The target is an Rrf2 family transcriptional regulator from Eubacteriales: MRLRLETDYGIRCMLYLAQQTDYAQAGKIAAAMDVPENVIPRVLSRLKKAGLVQARSGVTGGHKLGRPASQITMLDIITCMEDHTMLGRCLDDTAKTPEQSGAIAGMQHYFLELQQVMENSMRSVTVQQLLAEQPA

The starting design is a 94-residue minibinder: MLEKFLKANEKFDAQINHTAKNFASFLKLMEKEIEEAEEDEDDNEEEEKRLLKDLKDGIEFYAEEFKSIYLSYVESLKKIASEYFGGFGLFPNQ

Computed backbone of the complex, before any changes:
């Protein structure tokens, strides 16, 4: 539950920052995108560590995109905000690891194949594409 | 605005969790059936082969279900972003 919400906050932050030409302070990002003030430092820190956001200290500082919106994918955001892929989280919670499973010990490359489908789908969508004009 | 992002996230999470629960149930059933077929080693090598094919087909089915749920979420995000930002518009300079 908390991890899902932090990913939503990460996406909101990236959408807002993609609209800016200069650095934006964390408080302004939080107010604009309704991200709680007690959560936004952690969200921005994760995005910064992944290179999706760059930071500058001082009163004229803040945060901005670390690279162009066309080079930031949904996969980039999801993987830095989640400890597992979305599929891996589901499988970890509901199925034993292969070393615990017994007869399905050879299933690991089916899981890899499944994970590749999800990752390719997430890689195909950029922040710029999320912001592209939609048909009426 | 917050409500639309939250609703999209909640719908996505609910669909993923529902499908993951069904997938886990499918895997448990297949594990049990394959173990039973292997324990009966003199009996049914062809049944084991059929079960492994069913497992592979099922995993592929669930992969497509998860992909569909994800792409639906992306379409929701595109619509919300369009409504909120009006496409690629100007941003405040503060």
């Amino acid at each position: 539950m908390r991890l899902r919400l932090e990913t939503d906050y990460g996406i909101r932050c990236m959408l807002y920052l993609a609209q800016q030409t200069d650095y934006a302070q964390a408080g302004k990002i939080a107010a604009a995108m309704d991200v709680p003030e007690n959560v936004i430092p952690r969200v921005l820190s994760r995005l910064k560590k992944a290179g999706l956001v760059q930071a500058r200290s001082g009163v004229t500082g803040g945060h901005k995109l670390g690279r162009p919106a066309s080079q930031i994918t949904m996969l980039d955001i999801i993987t830095c905000m989640e400890d597992h892929t979305m599929l891996g989280r589901c499988l970890d919670d509901t199925a034993k690891t292969p070393e615990q499973s017994g007869a399905i010990a050879g299933m690991q490359h089916y899981f890899l194949e499944l994970q590749q489908v999800m990752e390719n789908s997430m890689r195909s969508v950029t922040v710029q594409q999320l912001l592209a004009e939609q048909p009426a | 605005m917050l409500e639309k992002f939250l609703k999209a996230n909640e719908k996505f999470d609910a669909q993923i969790n529902h499908t993951a629960k069904n997938f886990a149930s499918f895997l448990k059933l297949m594990e049990k059936e394959i173990e039973e077929a292997e324990e009966d080693e003199d009996d049914n090598e062809e049944e084991e082969k059929r079960l492994l094919k069913d497992l592979k087909d099922g995993i592929e089915f669930y992969a497509e279900e998860f992909k569909s749920i994800y792409l639906s979420y992306v379409e929701s995000l595109k619509k919300i972003a369009s409504e909120y930002f009006g496409g690629f518009g100007l941003f405040p300079n503060q």

The site is largely helical and hydrophobic. The binder's first helix runs from target Arg12 and Leu15 to Met107 and Phe111. Its second follows target Tyr110, Leu114, Met118 and Met122, ending against Gln19, Met33 and Leu131. All structures and binding outcomes here come from computation, and none has been measured.

The first mutant is F5E, replacing a first-helix phenylalanine that rests on target Arg12 and Leu15. It is predicted to bind worse than the starting design, which remains the running best. No reliable binding arrangement emerges. A carboxylate probably cannot replace the ring's nonpolar packing, even with an arginine nearby.

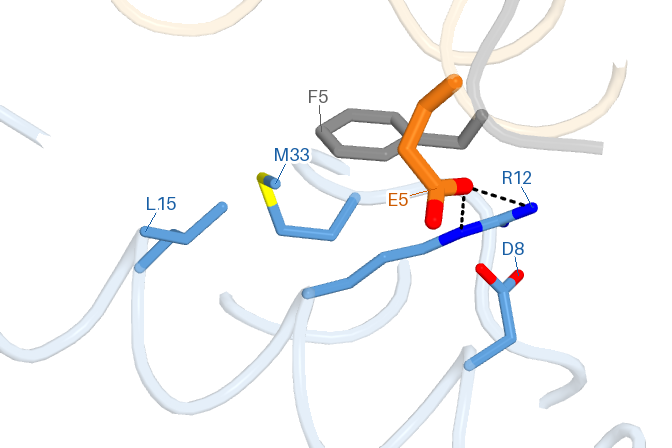
F5E near target Asp8, Arg12, Leu15 and Met33, with the old side chain gray, the new one orange and target residues blue. Throughout, dashed lines are the polar contacts of just the one model drawn; some don't hold up in repeat predictions, and the text doesn't count them.

Y70F removes the hydroxyl from a second-helix tyrosine that touches target Ser121 and Met122. The mutation is predicted to stabilize the complex and is carried forward. Phe70 keeps both partners and adds target Met74 and Met118, while binder Ala63 trades target Leu114 for Val117. Without its polar tip, the ring seems to settle more fully among the methionines.

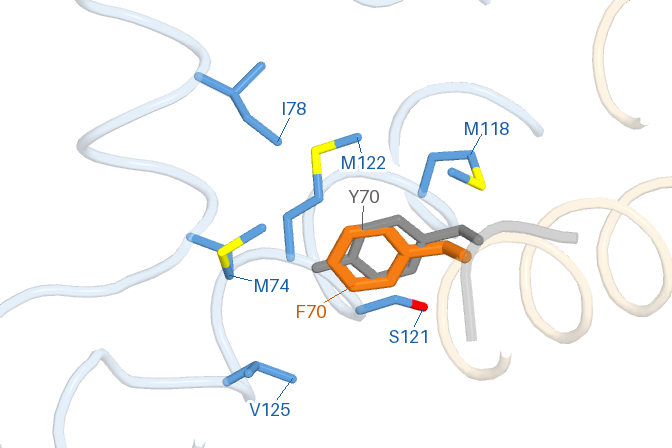
Y70F among target Met74, Ile78, Met118, Ser121, Met122 and Val125.

K11D/F66V changes binder Lys11, which has no lasting target contact, and Phe66, which lies against target Leu114 and Met118. The pair is predicted to boost binding, making this mutant the running best. Asp11 likewise has no steady partner, and Val66 retains Met118. Elsewhere, binder Asp13 forms a salt bridge with target Arg2, and binder Ile16 and Tyr62 reach target Met118 and Leu114, respectively. The smaller valine may let neighbors close in, though neither mutation is tested alone.

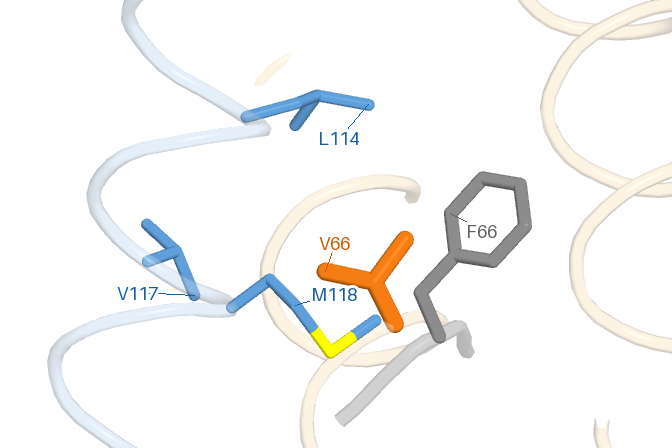
F66V beside target Leu114, Val117 and Met118.

In F70A/L90F, alanine replaces the ring contacting target Met74, Met118, Ser121 and Met122, and phenylalanine replaces a loop leucine that grazes target Gln128. This mutant is predicted to bind far worse than the running best, and it cannot be placed reliably on the target. Emptying the space among the methionines is a plausible cause, but the loop mutation may contribute.

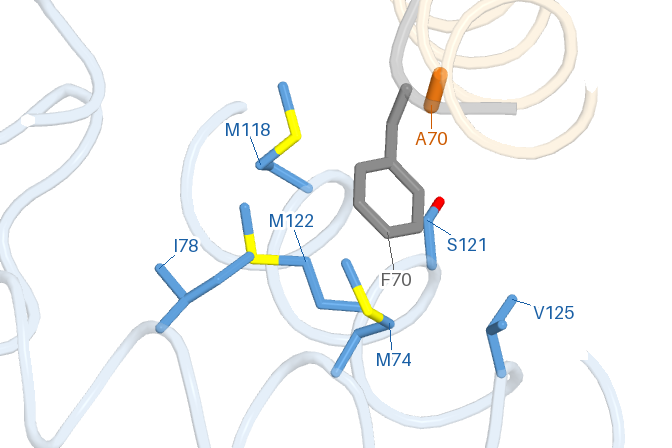
F70A overlaid on the earlier design's pose, with target Met74, Met118, Ser121 and Met122.

D13L/V66F restores the ring at binder position 66, where valine touches target Met118. It also replaces binder Asp13, which pairs with target Arg2 and hydrogen-bonds to the Leu3 backbone. Together the mutations are predicted to diminish binding sharply. Leu13 simply packs against Leu3. Phe66 reaches target Leu87, Leu114 and Met118, but binder Ile16 and Tyr62 lose their recently gained contacts. Lost polar interactions, crowding by the ring, or both could be responsible.

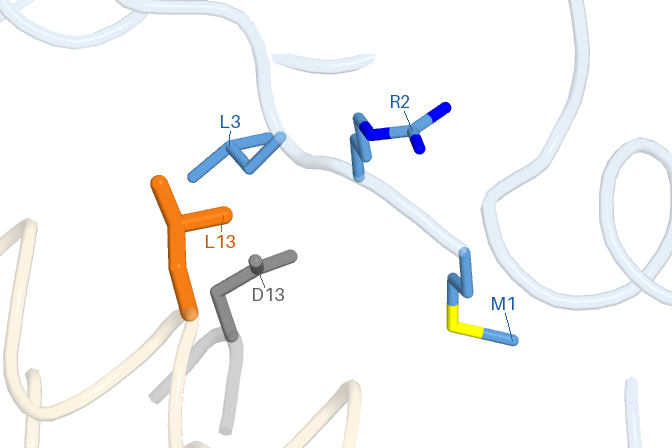
D13L beside target Met1, Arg2 and Leu3.

F70M puts a flexible chain in place of the ring lying against target Ser121 and the surrounding methionines. The change is predicted to destabilize the complex. Met70 keeps target Met74, Ser121 and Met122 but misses Met118, and the salt bridge to target Arg2 disappears. Hydrophobicity alone seems insufficient here, with a flat, rigid ring filling the space better.

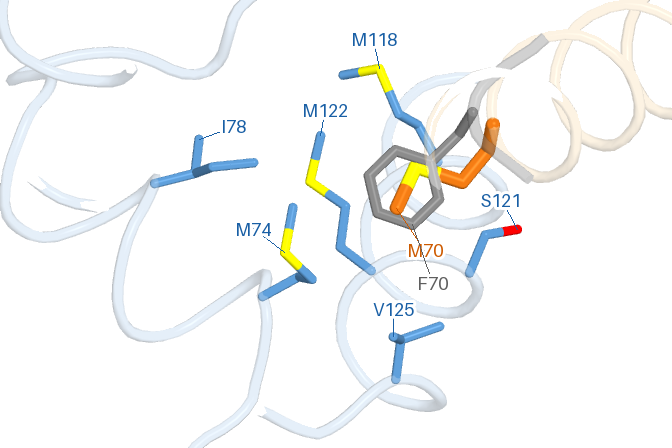
F70M among target Met74, Met118, Ser121 and Met122.

K67L/F85N alters two second-helix residues: Lys67, which brushes target Val117 and Ser121, and Phe85, which rests on target Gln19 and Met33. The combination is predicted to be severely damaging, and no dependable pose results. A small polar asparagine may leave the patch around Met33 poorly covered, although its effect cannot be separated from that of K67L.

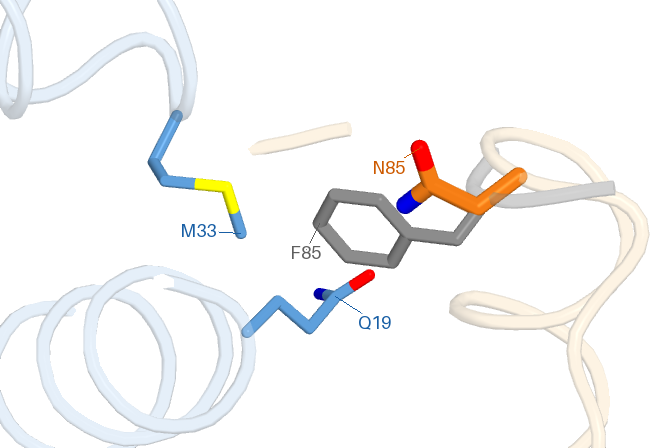
F85N overlaid on the earlier design's pose, with target Gln19 and Met33.

F70Y returns the hydroxyl to the binder ring that sits among the target methionines. Compared with the running best, this mutant is predicted to bind far worse. Tyr70 touches target Ser121 and Met122 but gives up Met74 and Met118. This mirrors Y70F and supports the inference that the pocket disfavors a polar tip, which is costly to bury without a hydrogen-bond partner.

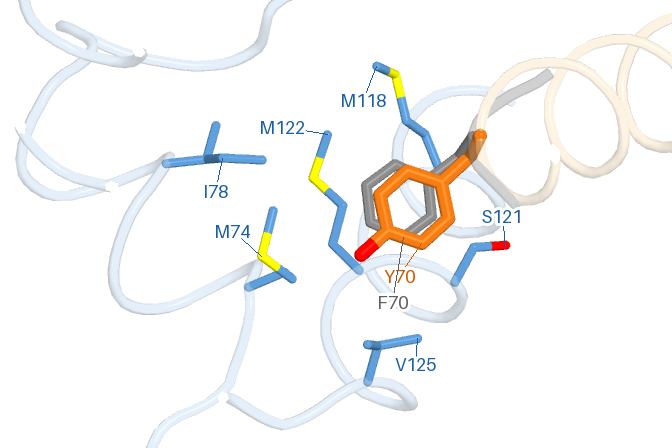
F70Y among target Met74, Met118, Ser121 and Met122.

N9L/L90F changes two lightly engaged binder residues. Asn9 skims target Leu3, Arg4, Leu5 and Asp8, and Leu90 just reaches target Gln128. The pair is predicted to destabilize the complex greatly. Leu9 packs against target Leu3 and Leu5, while Phe90 meets target Gln19 through packing and a backbone hydrogen bond. However, the binder shifts, separating its Phe5 from target Leu15 and its Ile16 from target Met118, and breaking the Arg2 salt bridge. The local gains apparently come at the expense of the overall fit.

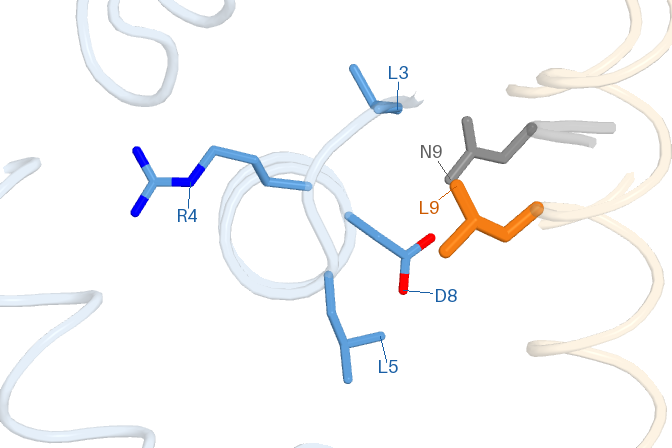
N9L beside target Leu3, Arg4, Leu5 and Asp8.

A63K lengthens a second-helix side chain that touches only target Val117. It is predicted to be advantageous, and the mutant becomes the running best. Lys63 lies along target Glu113, Leu114 and Val117 and forms a salt bridge with Glu113. Lysine likely suits this spot because its hydrocarbon stem covers nonpolar surface while its charged end meets the acid. The gain comes despite binder Asp13 losing its salt bridge to target Arg2.

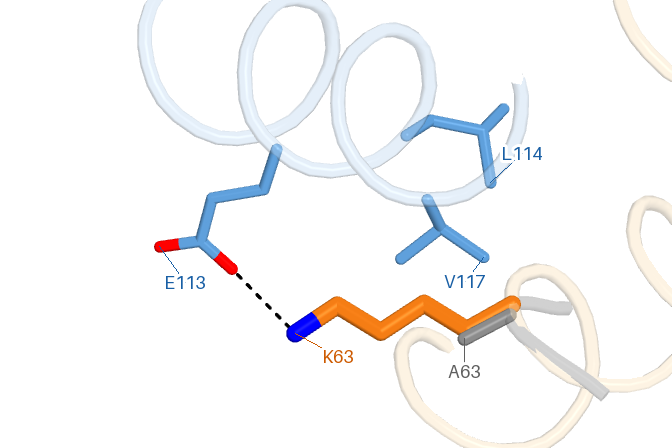
A63K beside target Glu113, Leu114 and Val117.

D13S shortens the binder aspartate, which now rests on target Arg2 and Leu3 and hydrogen-bonds to their backbone. The mutation is predicted to be tolerated, with no clear gain, so the running best stands. Ser13 keeps the bond to Leu3, and binder Tyr73 also reaches that residue. A negative charge appears unnecessary at position 13 in this background.

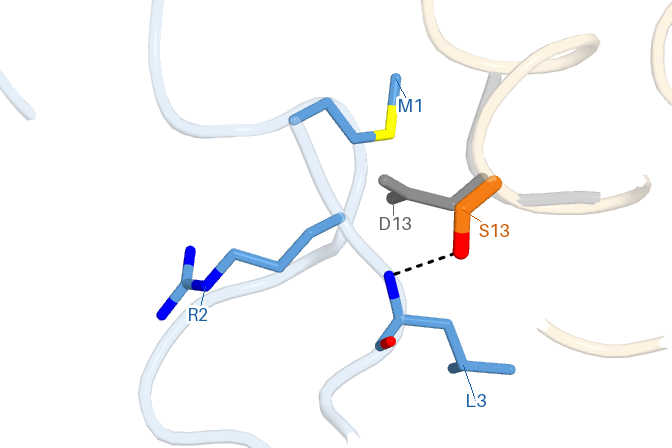
D13S beside target Met1, Arg2 and Leu3.

V74S makes a polar residue of the binder valine that contacts target Val125. Predicted binding is essentially unchanged, and the mutation is not kept. Ser74 still touches Val125, while a few contacts elsewhere come and go. A small side chain of either polarity may be enough here.

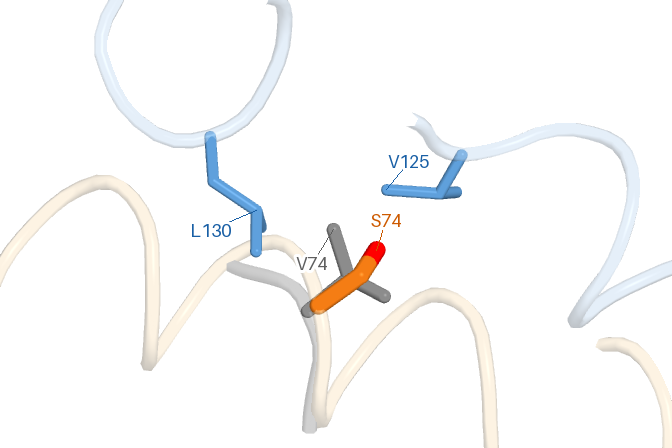
V74S near target Val125 and Leu130.

S82V removes a binder hydroxyl that hydrogen-bonds to target Glu133. The effect is predicted to be neutral, and serine stays. Val82 has no persistent target contact, suggesting that the bond adds little, perhaps because water competes for it.

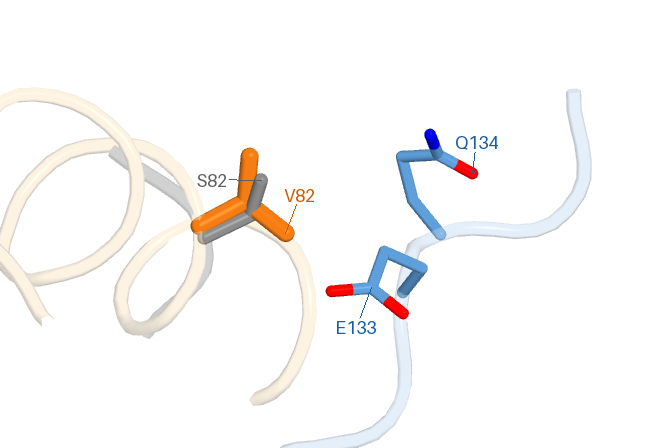
S82V near target Glu133 and Gln134.

L90M exchanges the binder's loop leucine, now in glancing contact with target Gln19. This mutant is predicted to bind about as well as the running best and does not replace it. Met90 finds no steady partner, and binder Phe91 loses target Leu131. These loop contacts seem to contribute little.

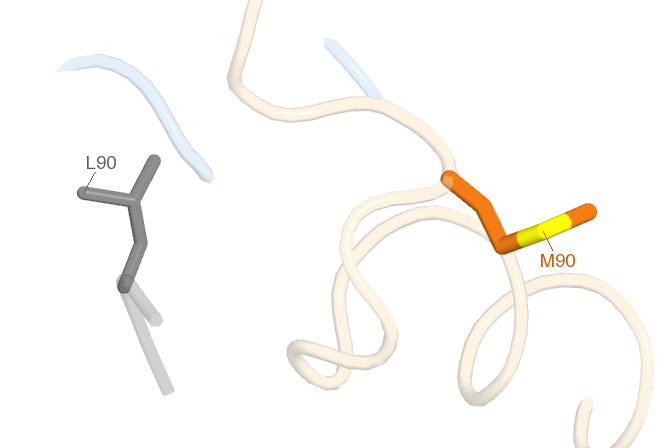
L90M, with the old binder overlaid on the new pose and no target residue close enough to draw.

D13E/A24D extends the aspartate bonded to the backbone of target Arg2 and Leu3, and puts an acid where binder Ala24 touches target Phe111. The pair is predicted to be tolerated without benefit and is not adopted. Glu13 only grazes target Met1, while Asp24 still contacts Phe111. The backbone bonds look dispensable, and position 24 may be exposed enough to keep a charge in water.

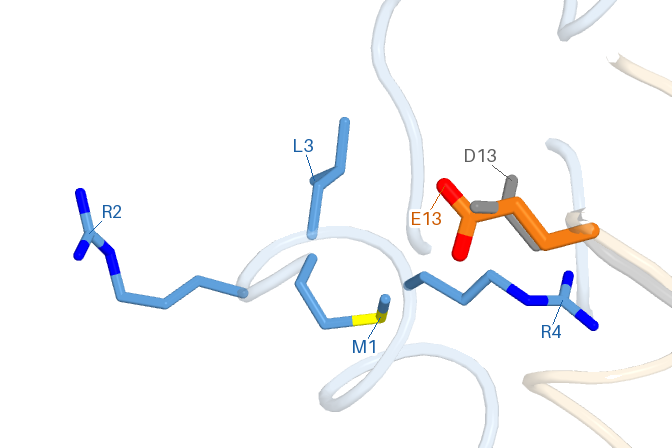
D13E near target Met1, Arg2, Leu3 and Arg4.

F70R/V74L replaces both the binder ring in the methionine pocket and the valine against target Val125. The mutations are predicted to diminish binding drastically, leaving no trustworthy model of the complex. Burying arginine's charge is the likely problem, in keeping with the other position 70 mutants, though V74L is not isolated.

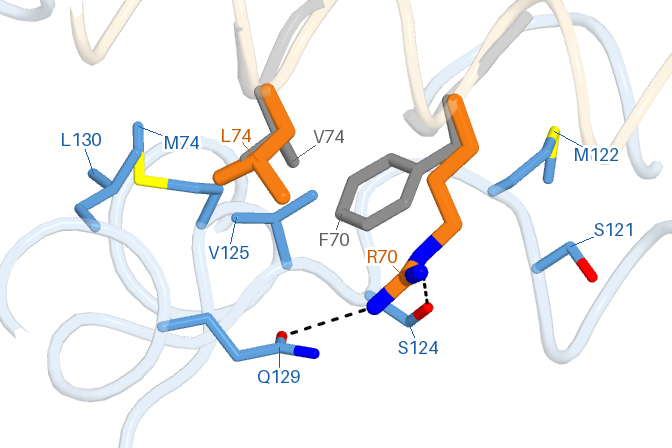
F70R/V74L near target Met74, Ser121, Met122, Val125 and Leu130.

D13Q places a longer, neutral amide where the binder aspartate bonds to the backbone of target Arg2 and Leu3. Binding is predicted to stay about level, so aspartate is retained. Gln13 makes only faint contact with target Met1, more direct evidence that those hydrogen bonds are not essential.

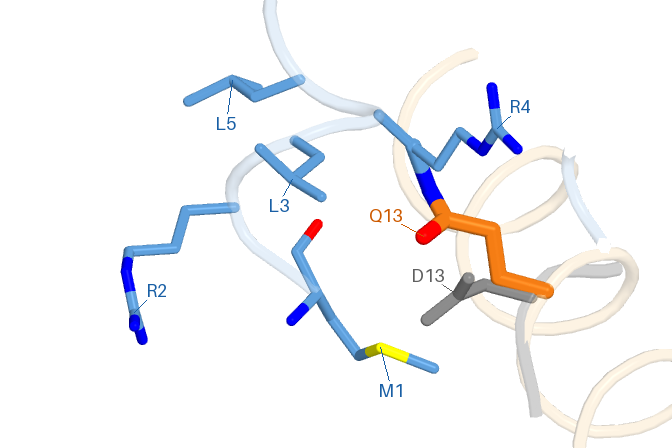
D13Q near target Met1, Arg2, Leu3, Arg4 and Leu5.

F85L trims the binder side chain that now contacts target Leu15, Gln19, Met33 and Leu131. The mutation is predicted to be tolerated, leaving the running best in place. Leu85 keeps only Gln19, so the contacts do not explain the unchanged outcome. Retaining some nonpolar bulk may suffice.

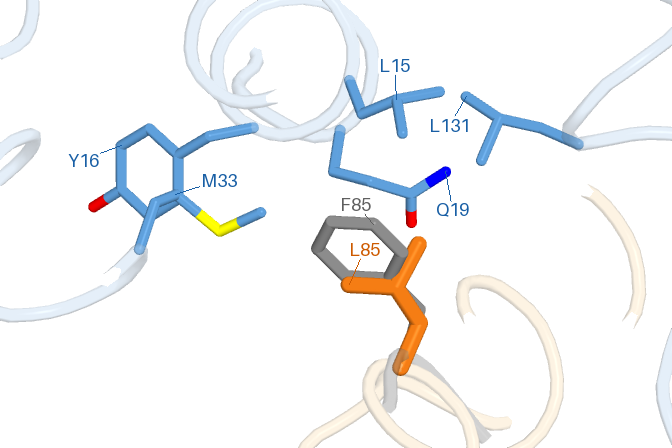
F85L among target Leu15, Tyr16, Gln19, Met33 and Leu131.

The overall best design carries K11D/A63K/F66V/Y70F, has a confidently modelled interface, and is predicted to bind far better than the start: MLEKFLKANEDFDAQINHTAKNFASFLKLMEKEIEEAEEDEDDNEEEEKRLLKDLKDGIEFYKEEVKSIFLSYVESLKKIASEYFGGFGLFPNQ

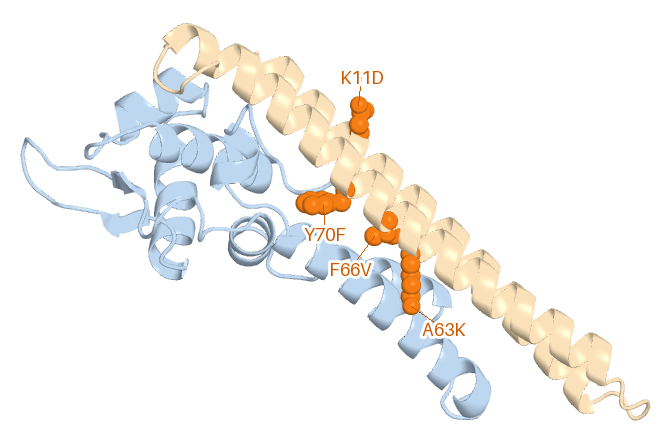
The whole final complex, with the target pale blue, the binder pale orange and side chains that differ from the start as orange spheres.

For this target, the predictions favor a hydrophobic helical face anchored by phenylalanine at binder position 70, among target Met74, Met118 and Met122. Tyrosine and methionine both fare worse there. They also favor lysine at binder position 63, which combines packing with a salt bridge to target Glu113, and phenylalanine over glutamate at position 5, against target Arg12 and Leu15. A compact valine at position 66 and a nonpolar residue at 85 look preferable, though the evidence rests mainly on paired mutations. Binder Phe23 and Leu27 cover target Tyr110 and Phe111 in the model but remain untested.

The predictions allow more freedom at binder position 13, which accepts several polar side chains, and at positions 74 and 82, which take serine or valine. They argue against polarity, charge or lost bulk in the methionine pocket, and against added hydrophobic contacts that displace the rest of the binder. Phenylalanine at binder position 90 also warrants caution: it is never tested alone, but both mutants carrying it are predicted to bind far worse.